The target was enoyl-CoA hydratase from Hypocrea atroviridis.

Target sequence: MSNLPQPVIATVSSPARGIANEFLAACDMRFTSMNARISNFEVTLGLHPGAGGVAWMPLHIGRARALEFMLTGNDLDPETAEKYDYVNKVFNTPDEMHDYVDRLAERIALFPLAGISSIKRSVTDTIQPKLEQIALEGAE

Starting binder sequence: PRIVPRARLIGHTFIFPIEPDPDSDEEEPSEADLYRQFGAAFSALALLSKGKITEEQVVEIVNEAAQ

In silico complex, binder last:
Amino acid sequence: MSNLPQPVIATVSSPARGIANEFLAACDMRFTSMNARISNFEVTLGLHPGAGGVAWMPLHIGRARALEFMLTGNDLDPETAEKYDYVNKVFNTPDEMHDYVDRLAERIALFPLAGISSIKRSVTDTIQPKLEQIALEGAE
Amino acid sequence: PRIVPRARLIGHTFIFPIEPDPDSDEEEPSEADLYRQFGAAFSALALLSKGKITEEQVVEIVNEAAQ
Repeated sequence: MSNLPQPVIATVSSPARGIANEFLAACDMRFTSMNARISNFEVTLGLHPGAGGVAWMPLHIGRARALEFMLTGNDLDPETAEKYDYVNKVFNTPDEMHDYVDRLAERIALFPLAGISSIKRSVTDTIQPKLEQIALEGAE
Repeated sequence: PRIVPRARLIGHTFIFPIEPDPDSDEEEPSEADLYRQFGAAFSALALLSKGKITEEQVVEIVNEAAQ
């Protein structure tokens, strides 16, 4: 998903668990309503290789919070998910969330895909060089 | 009025909702339904990245799997 030119947004107004949360973690942006619940990755990671929840969560919320979330099996409520920067914004109702996200996508649509893709790639590449650099140092 | 928001494309931006199904008595989707729906989403986006399908086809595939 991060290698797509297109932005990918998830909107959540019900419990999101298992593969749904793996999908959320891989999206570019996440928005929730207050009635959402973000459940832990409940299955063995081997059943969904390449979904990347283990790789994405430390990048989203930091190593310490990612370990707490993954090792304890705790859920993230919407306000905690926003506080940890896992989600962009929490809304009181699903209708407010959908209206906001649709307007956000309409603003993005004012720009050509090439420009949107260039920004998305540049932001994503800021994260990727750190992982690549660590691998090179380990191979020394 | 939209009872269950569906996957949609606005401009070039994909929006994938996780919503309760109003046609179901269940408050949350079954694990099997989640695997079908989001397995289709992962697969459709992979095909798009390889140039195999269009943006509109991604939305169609995901929404069909959500039924």

Plausible as they may be, the structures and binding effects described here were all computed, not measured.

## Design 1: G11V and E31S

On this prediction, G11V together with E31S would make binding much weaker than in the starting design. The binder's G11, in a loop, had only grazed target A109, and E31, in the first helix, had grazed target R17. The variant could not be placed on the target with confidence, so its new contacts were unknown. Glycine allows backbone angles that valine resists, so the loop may have been strained, but neither swap was tested alone. Both were dropped.

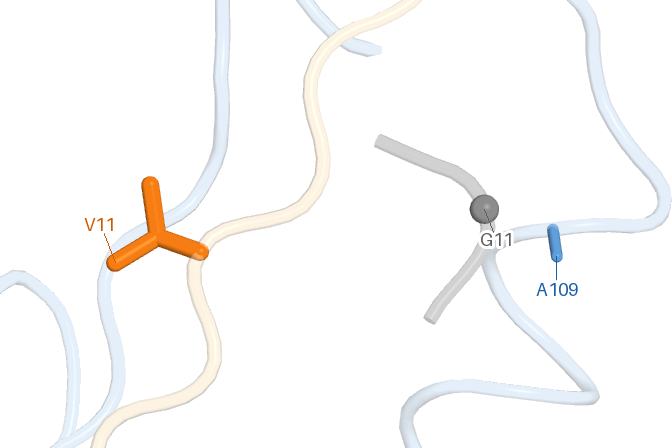
G11V near target A109, with the variant laid onto the earlier pose, the old side chain in gray, the new one in orange and the target in blue. Throughout, dashed lines are the polar contacts of just the one model drawn; the discussion ignores those that don't recur across predictions.

## Design 2: E19Q and L34M

The predicted effect of E19Q with L34M was that binding got stronger. In the binder's third strand, E19 had hydrogen-bonded to target S13 and H98, whereas the uncharged Q19 made a backbone hydrogen bond to target S14. In the first helix, L34 had brushed target R17, I19 and A20, and M34 stayed just as peripheral. The contacts did not show which swap helped. Both were kept, and this design became the running best.

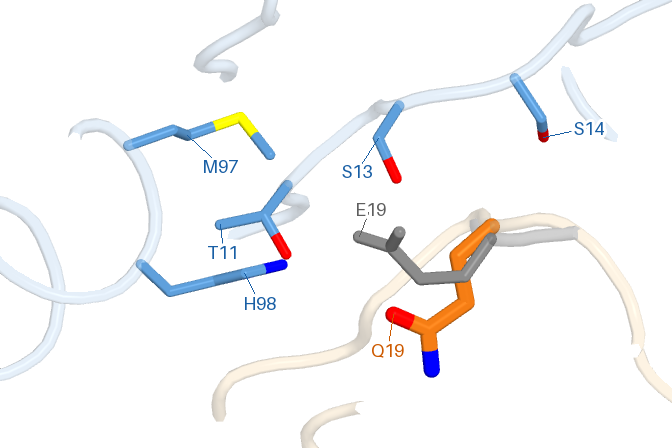
E19Q with target T11, S13, S14, M97 and H98.

## Design 3: I15T

From what the model said, I15T likely had no real effect on binding. The binder's I15, in the third strand, had packed against target V101, while the smaller, more polar threonine only skimmed target I9 and V101. That packing apparently mattered little, or perhaps threonine's β-branched shape, which suits a strand, was enough. The running best kept I15.

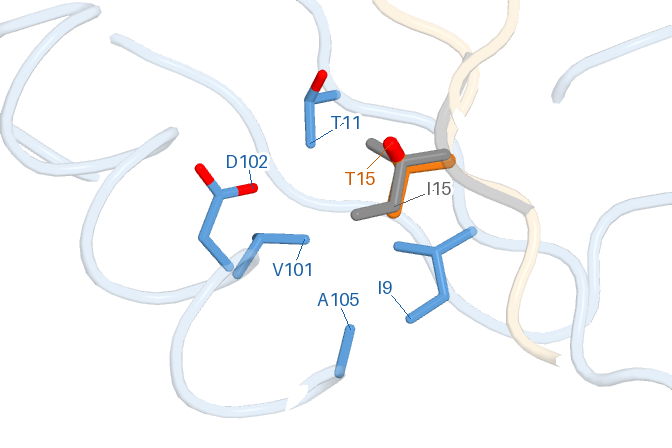
I15T with target I9, T11, V101, D102 and A105.

## Design 4: F38D and L45A

Next came F38D with L45A, a pair predicted to hurt binding severely. From the binder's first helix, F38 had rested on target I19, A20 and F23, and L45 on target M1, L4 and F23. D38 still reached I19 and F23 and hydrogen-bonded to the backbone of A20, while A45 no longer reached F23. Elsewhere, the binder's I18 gained packing on target F23 but lost its hydrogen bonds to S13 and S14.

A charge against a nonpolar patch and a shortened side chain beside it could each have been costly. The blame could not be divided, and neither swap was kept.

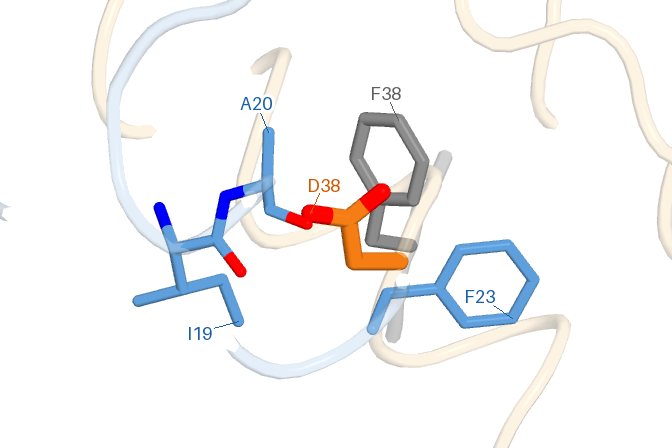
F38D with target I19, A20 and F23.

## Design 5: I18E

I18E was predicted to make the binder much looser than the running best. In the binder's third strand, I18 had paired its backbone with target T11 and S13, hydrogen-bonded to S14 and packed against V12, A16 and L24. Glutamate instead hydrogen-bonded to target T11, S13 and H98, giving up the strand pairing and the packing on A16 and L24. The pose shifted, and the binder's P20, Y35 and F38 lost contacts too.

The new polar bonds probably could not replace a hydrophobic anchor that held the strand in place. I18 was retained.

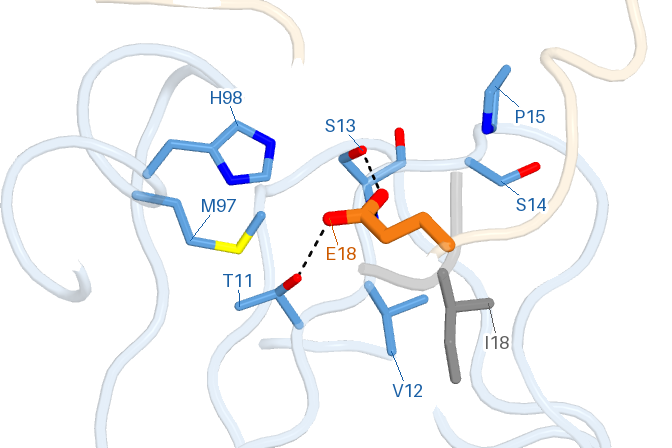
I18E with target T11, V12, S13, S14, P15, M97 and H98.

## Design 6: F14L

On this prediction, F14L would leave binding about the same. The binder's F14, also in the third strand, had packed on target Q6 and V8 and formed backbone hydrogen bonds with P7 and I9. Leucine lost the packing but preserved the backbone bonds, and the binder's L48 picked up contact with target Q6. This suggested that strand pairing mattered more here than the aromatic ring. The swap was not adopted.

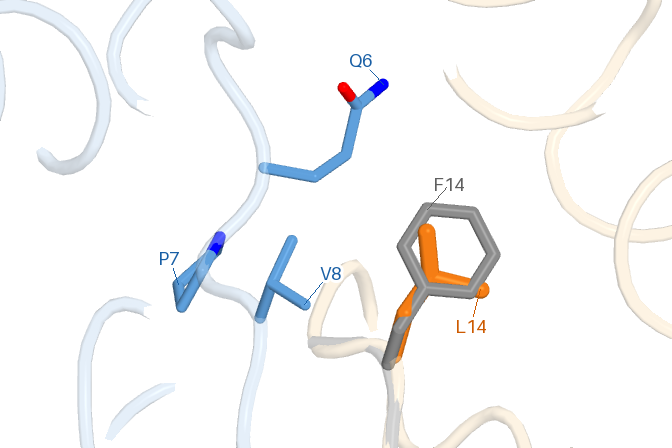
F14L with target Q6, P7 and V8.

## Design 7: L48V

The expected effect of L48V was that binding got neither stronger nor weaker. Late in the binder's first helix, L48 had leaned on target L4, and the shorter valine made only glancing contact with L4 and Q6. The binder's L45 also lost target L4, but F14 gained it, which may have compensated. The running best stayed as it was.

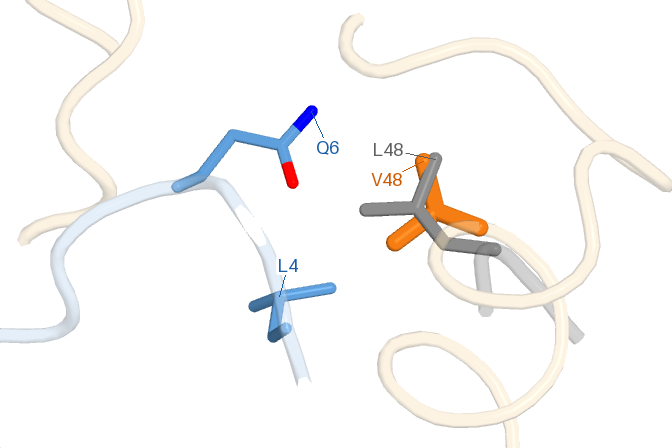
L48V with target L4 and Q6.

## Design 8: Q19T and F38Y

From what the model said, Q19T with F38Y likely diminished binding. The binder's T19 lacked the backbone hydrogen bond that Q19 had made to target S14, and lay only loosely against S13, S14 and H98. Y38 covered target I19, A20 and F23 just as phenylalanine had, but brought a hydroxyl to a nonpolar surface. Either change could have been responsible, and both were discarded.

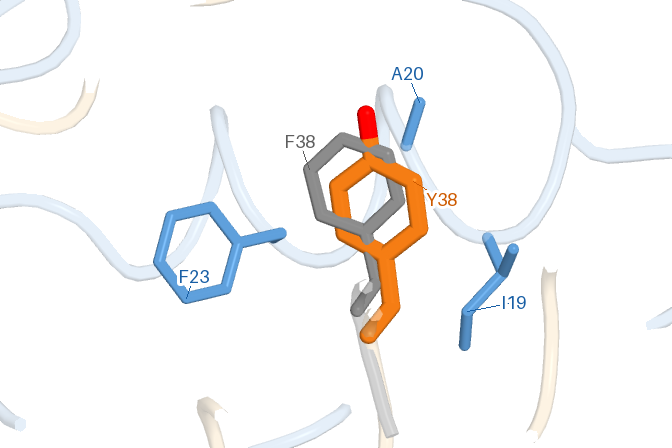
F38Y with target I19, A20 and F23.

## Design 9: S49K

Next came S49K, which was predicted to help binding. Near the end of the binder's first helix, S49 had touched target L4, and the longer lysine packed against both N3 and L4. Farther away, the binder's R2 gained a backbone hydrogen bond to target D95 and a salt bridge with D99, and V4 settled on target H98. The binder's I18 lost its bond to target S14, and F42 lost target M1.

Lysine formed no salt bridge itself, so its reach may have mattered more than its charge, though the distant changes could also have contributed. This design became the running best.

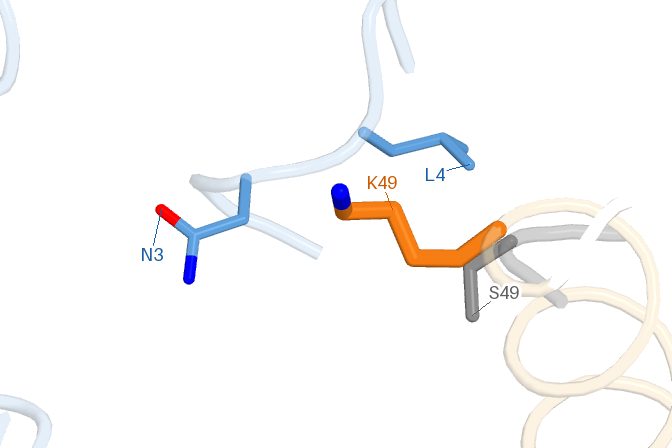
S49K with target N3 and L4.

## Design 10: H12G

H12G was predicted to make the binder looser than the running best. The binder's H12, in the loop before the third strand, had packed against target L113. Glycine, having no side chain, came only into faint contact with target Q6, P7 and L113, and the binder's R2 lost its bonds to target D95 and D99. Lost packing and a more flexible loop were both plausible causes. H12 stayed.

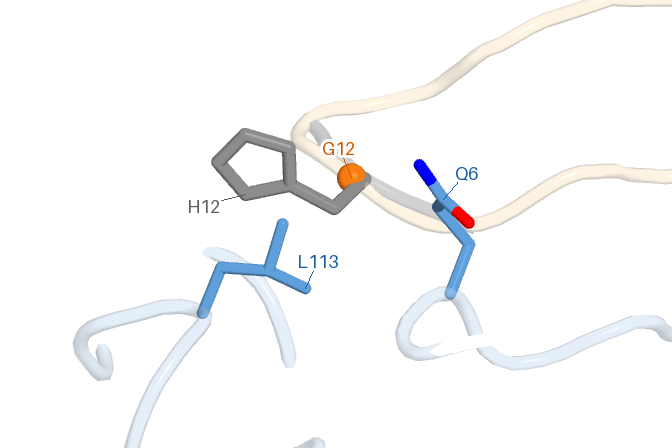
H12G with target Q6 and L113.

## Design 11: S30V and F38M

On this prediction, S30V with F38M would make binding weaker. The binder's loop position 30 had no lasting target contact as either serine or valine. M38 met target I19, A20 and F23 as F38 had, while the binder's P29 gained target S14 and K49 lost target L4. A flexible methionine may have fitted the patch less well than a flat ring, but the contacts did not establish this or rule out S30V. Neither swap was kept.

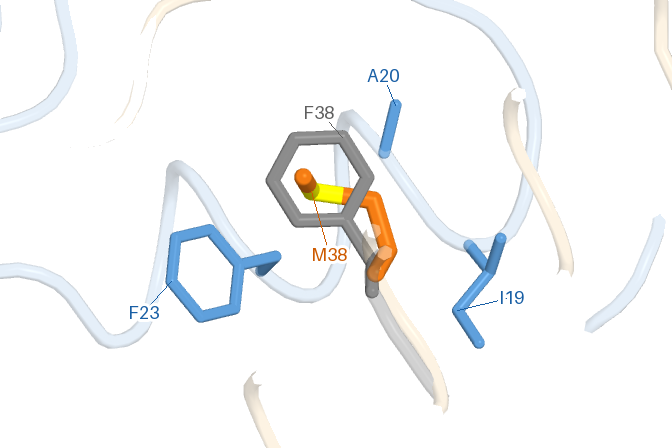
F38M with target I19, A20 and F23.

## Design 12: M34L

The predicted effect of M34L, which restored the starting residue, was that binding hardly changed. By now the binder's M34 packed on target A20, and leucine did the same, although K49 lost contact with target L4. Either nonpolar side chain seemed to serve, hinting that E19Q had been the useful swap in design 2. The running best retained M34.

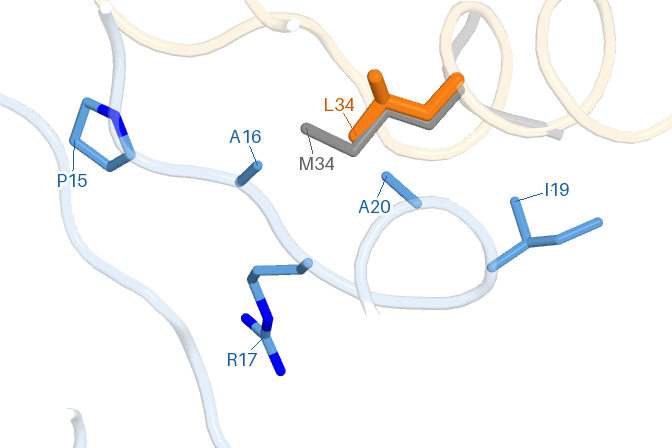
M34L with target P15, A16, R17, I19 and A20.

## Design 13: R2W and F14L

From what the model said, R2W with F14L likely diminished binding. The binder's R2 had bonded to target D95 and D99 and packed on H98, whereas tryptophan lay on target S14 and P15. L14 again kept its backbone pairing and lost the packing on target Q6 and V8. Several other contacts rearranged, including the loss of binder I18's packing on target A16.

Since F14L alone had been neutral in an earlier background, R2W was the likelier cause, perhaps because its bulky ring disturbed neighboring contacts. Both swaps were dropped.

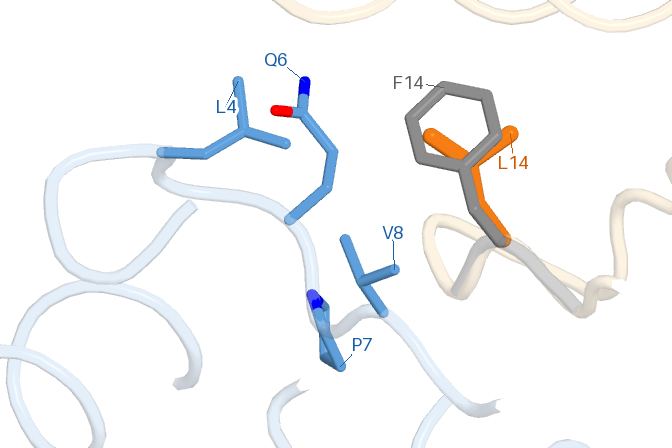
F14L with target L4, Q6, P7 and V8.

## Design 14: P5V

Next came P5V, which was predicted to help binding. In the binder's first strand, neither P5 in the running best nor the new valine held a steady contact with the target. Elsewhere, the binder's I3 gained packing on target S14 and F42 regained target M1, while R2 lost its bonds to target D95 and D99, and V4 left target H98. Those R2 bonds were evidently dispensable.

The benefit was probably indirect: valine favors strands and supplies the backbone NH that proline lacks, so it may have steadied the binder's own sheet. This design became the running best.

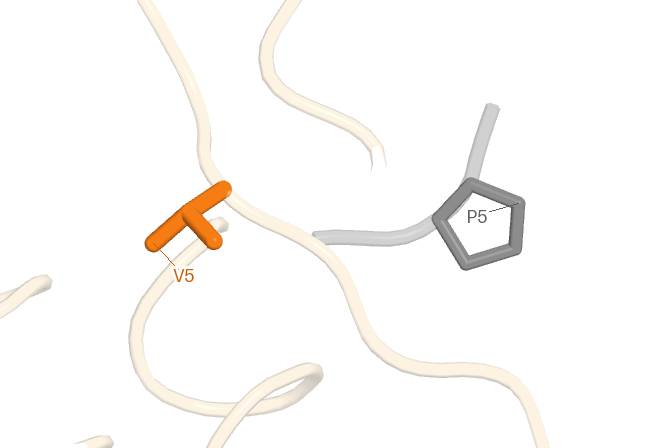
P5V, with the old binder laid onto the new pose and no target residue near enough to be drawn.

## Design 15: K49Q

K49Q was predicted to make the binder neither tighter nor looser than the running best. Glutamine kept lysine's packing on target L4 but not on N3, and the binder's F42 traded contact with target E22 for G50. A positive charge thus seemed unnecessary at this position. K49 remained.

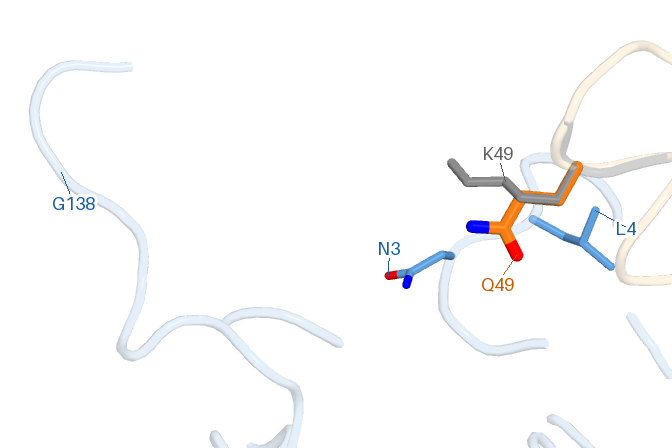
K49Q with target N3, L4 and G138.

## Design 16: K49M

On this prediction, K49M would make binding essentially no different. Methionine packed on target N3 and L4 just as lysine had. With charged, polar and nonpolar residues performing alike at binder position 49, length looked like the useful property they shared. The running best was unchanged.

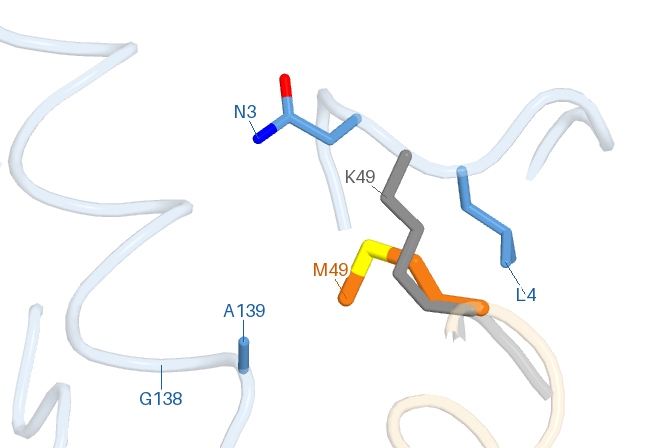
K49M with target N3, L4, G138 and A139.

## Design 17: I15V

The expected effect of I15V was that binding got neither stronger nor weaker. Valine, one carbon smaller than the binder's I15, still packed against target V101. As with threonine earlier, a smaller β-branched residue appeared sufficient. The swap was not carried forward.

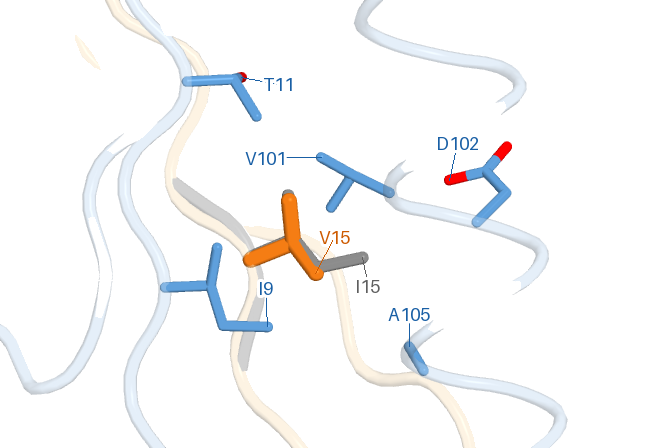
I15V with target I9, T11, V101, D102 and A105.

## Design 18: F16A

From what the model said, F16A likely diminished binding greatly. In the middle of the binder's third strand, F16 had paired its backbone with target I9 and T11 and set its ring against V8 and F23. With alanine, no reliable bound structure emerged. Alanine can make the same backbone bonds, so the missing ring was the probable cause, whether through lost target packing or a less stable binder. F16 was retained.

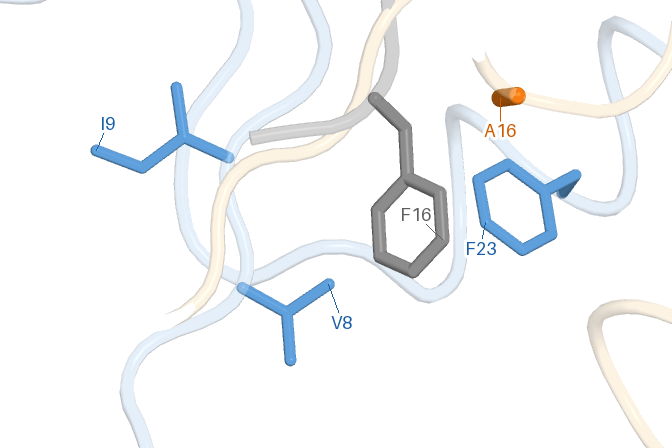
F16A with target V8, I9 and F23, the variant laid onto the earlier pose.

## What the target wants from a binder

The best design overall was design 14, carrying P5V, E19Q, L34M and S49K. Its interface was modelled with confidence, and it was predicted to bind far better than the starting design.

Final binder sequence: PRIVVRARLIGHTFIFPIQPDPDSDEEEPSEADMYRQFGAAFSALALLKKGKITEEQVVEIVNEAAQ

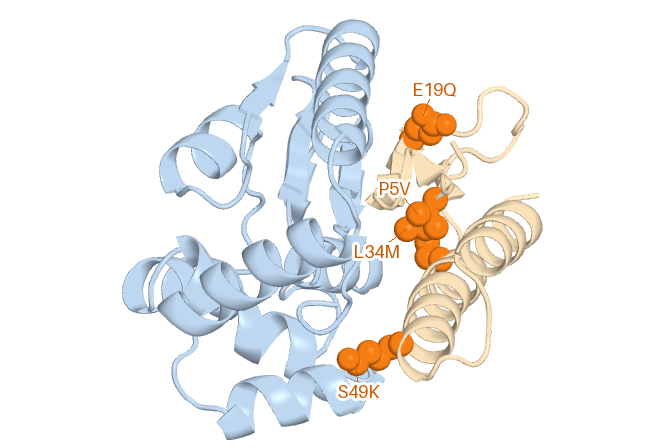
The whole final complex, with the target in pale blue, the binder in pale orange and the side chains that differ from the start as orange spheres.

The predictions favored a binder strand paired with the target's backbone from P7 to S13, through binder positions 14, 16 and 18. The clearest side-chain needs were a large hydrophobic residue at 16, where phenylalanine met target V8 and F23, and a nonpolar one at 18, where isoleucine met target L24. Beside this strand, the binder's first helix covered target M1, L4, I19, A20 and F23 with F38, A41, F42 and L45. Every design that replaced F38 fared worse, although each carried a second swap.

Around that core, the predictions favored histidine over glycine at binder position 12, against target L113, and a long side chain at 49, against target L4. They also favored valine over proline at 5 and, less certainly, glutamine at 19. Positions 14, 15, 34 and 48 tolerated the modest substitutions tried. The binder's R8 salt bridge to target D102 and I10 packing on target D102, A105 and E106 were present at both start and finish, but were never tested.

The predictions argued most directly against a charge at binder position 18 and against stripping the side chain from 16 or 12. On the evidence of paired swaps only, they also discouraged aspartate at 38, alanine at 45, tryptophan at 2, and replacing G11 and E31.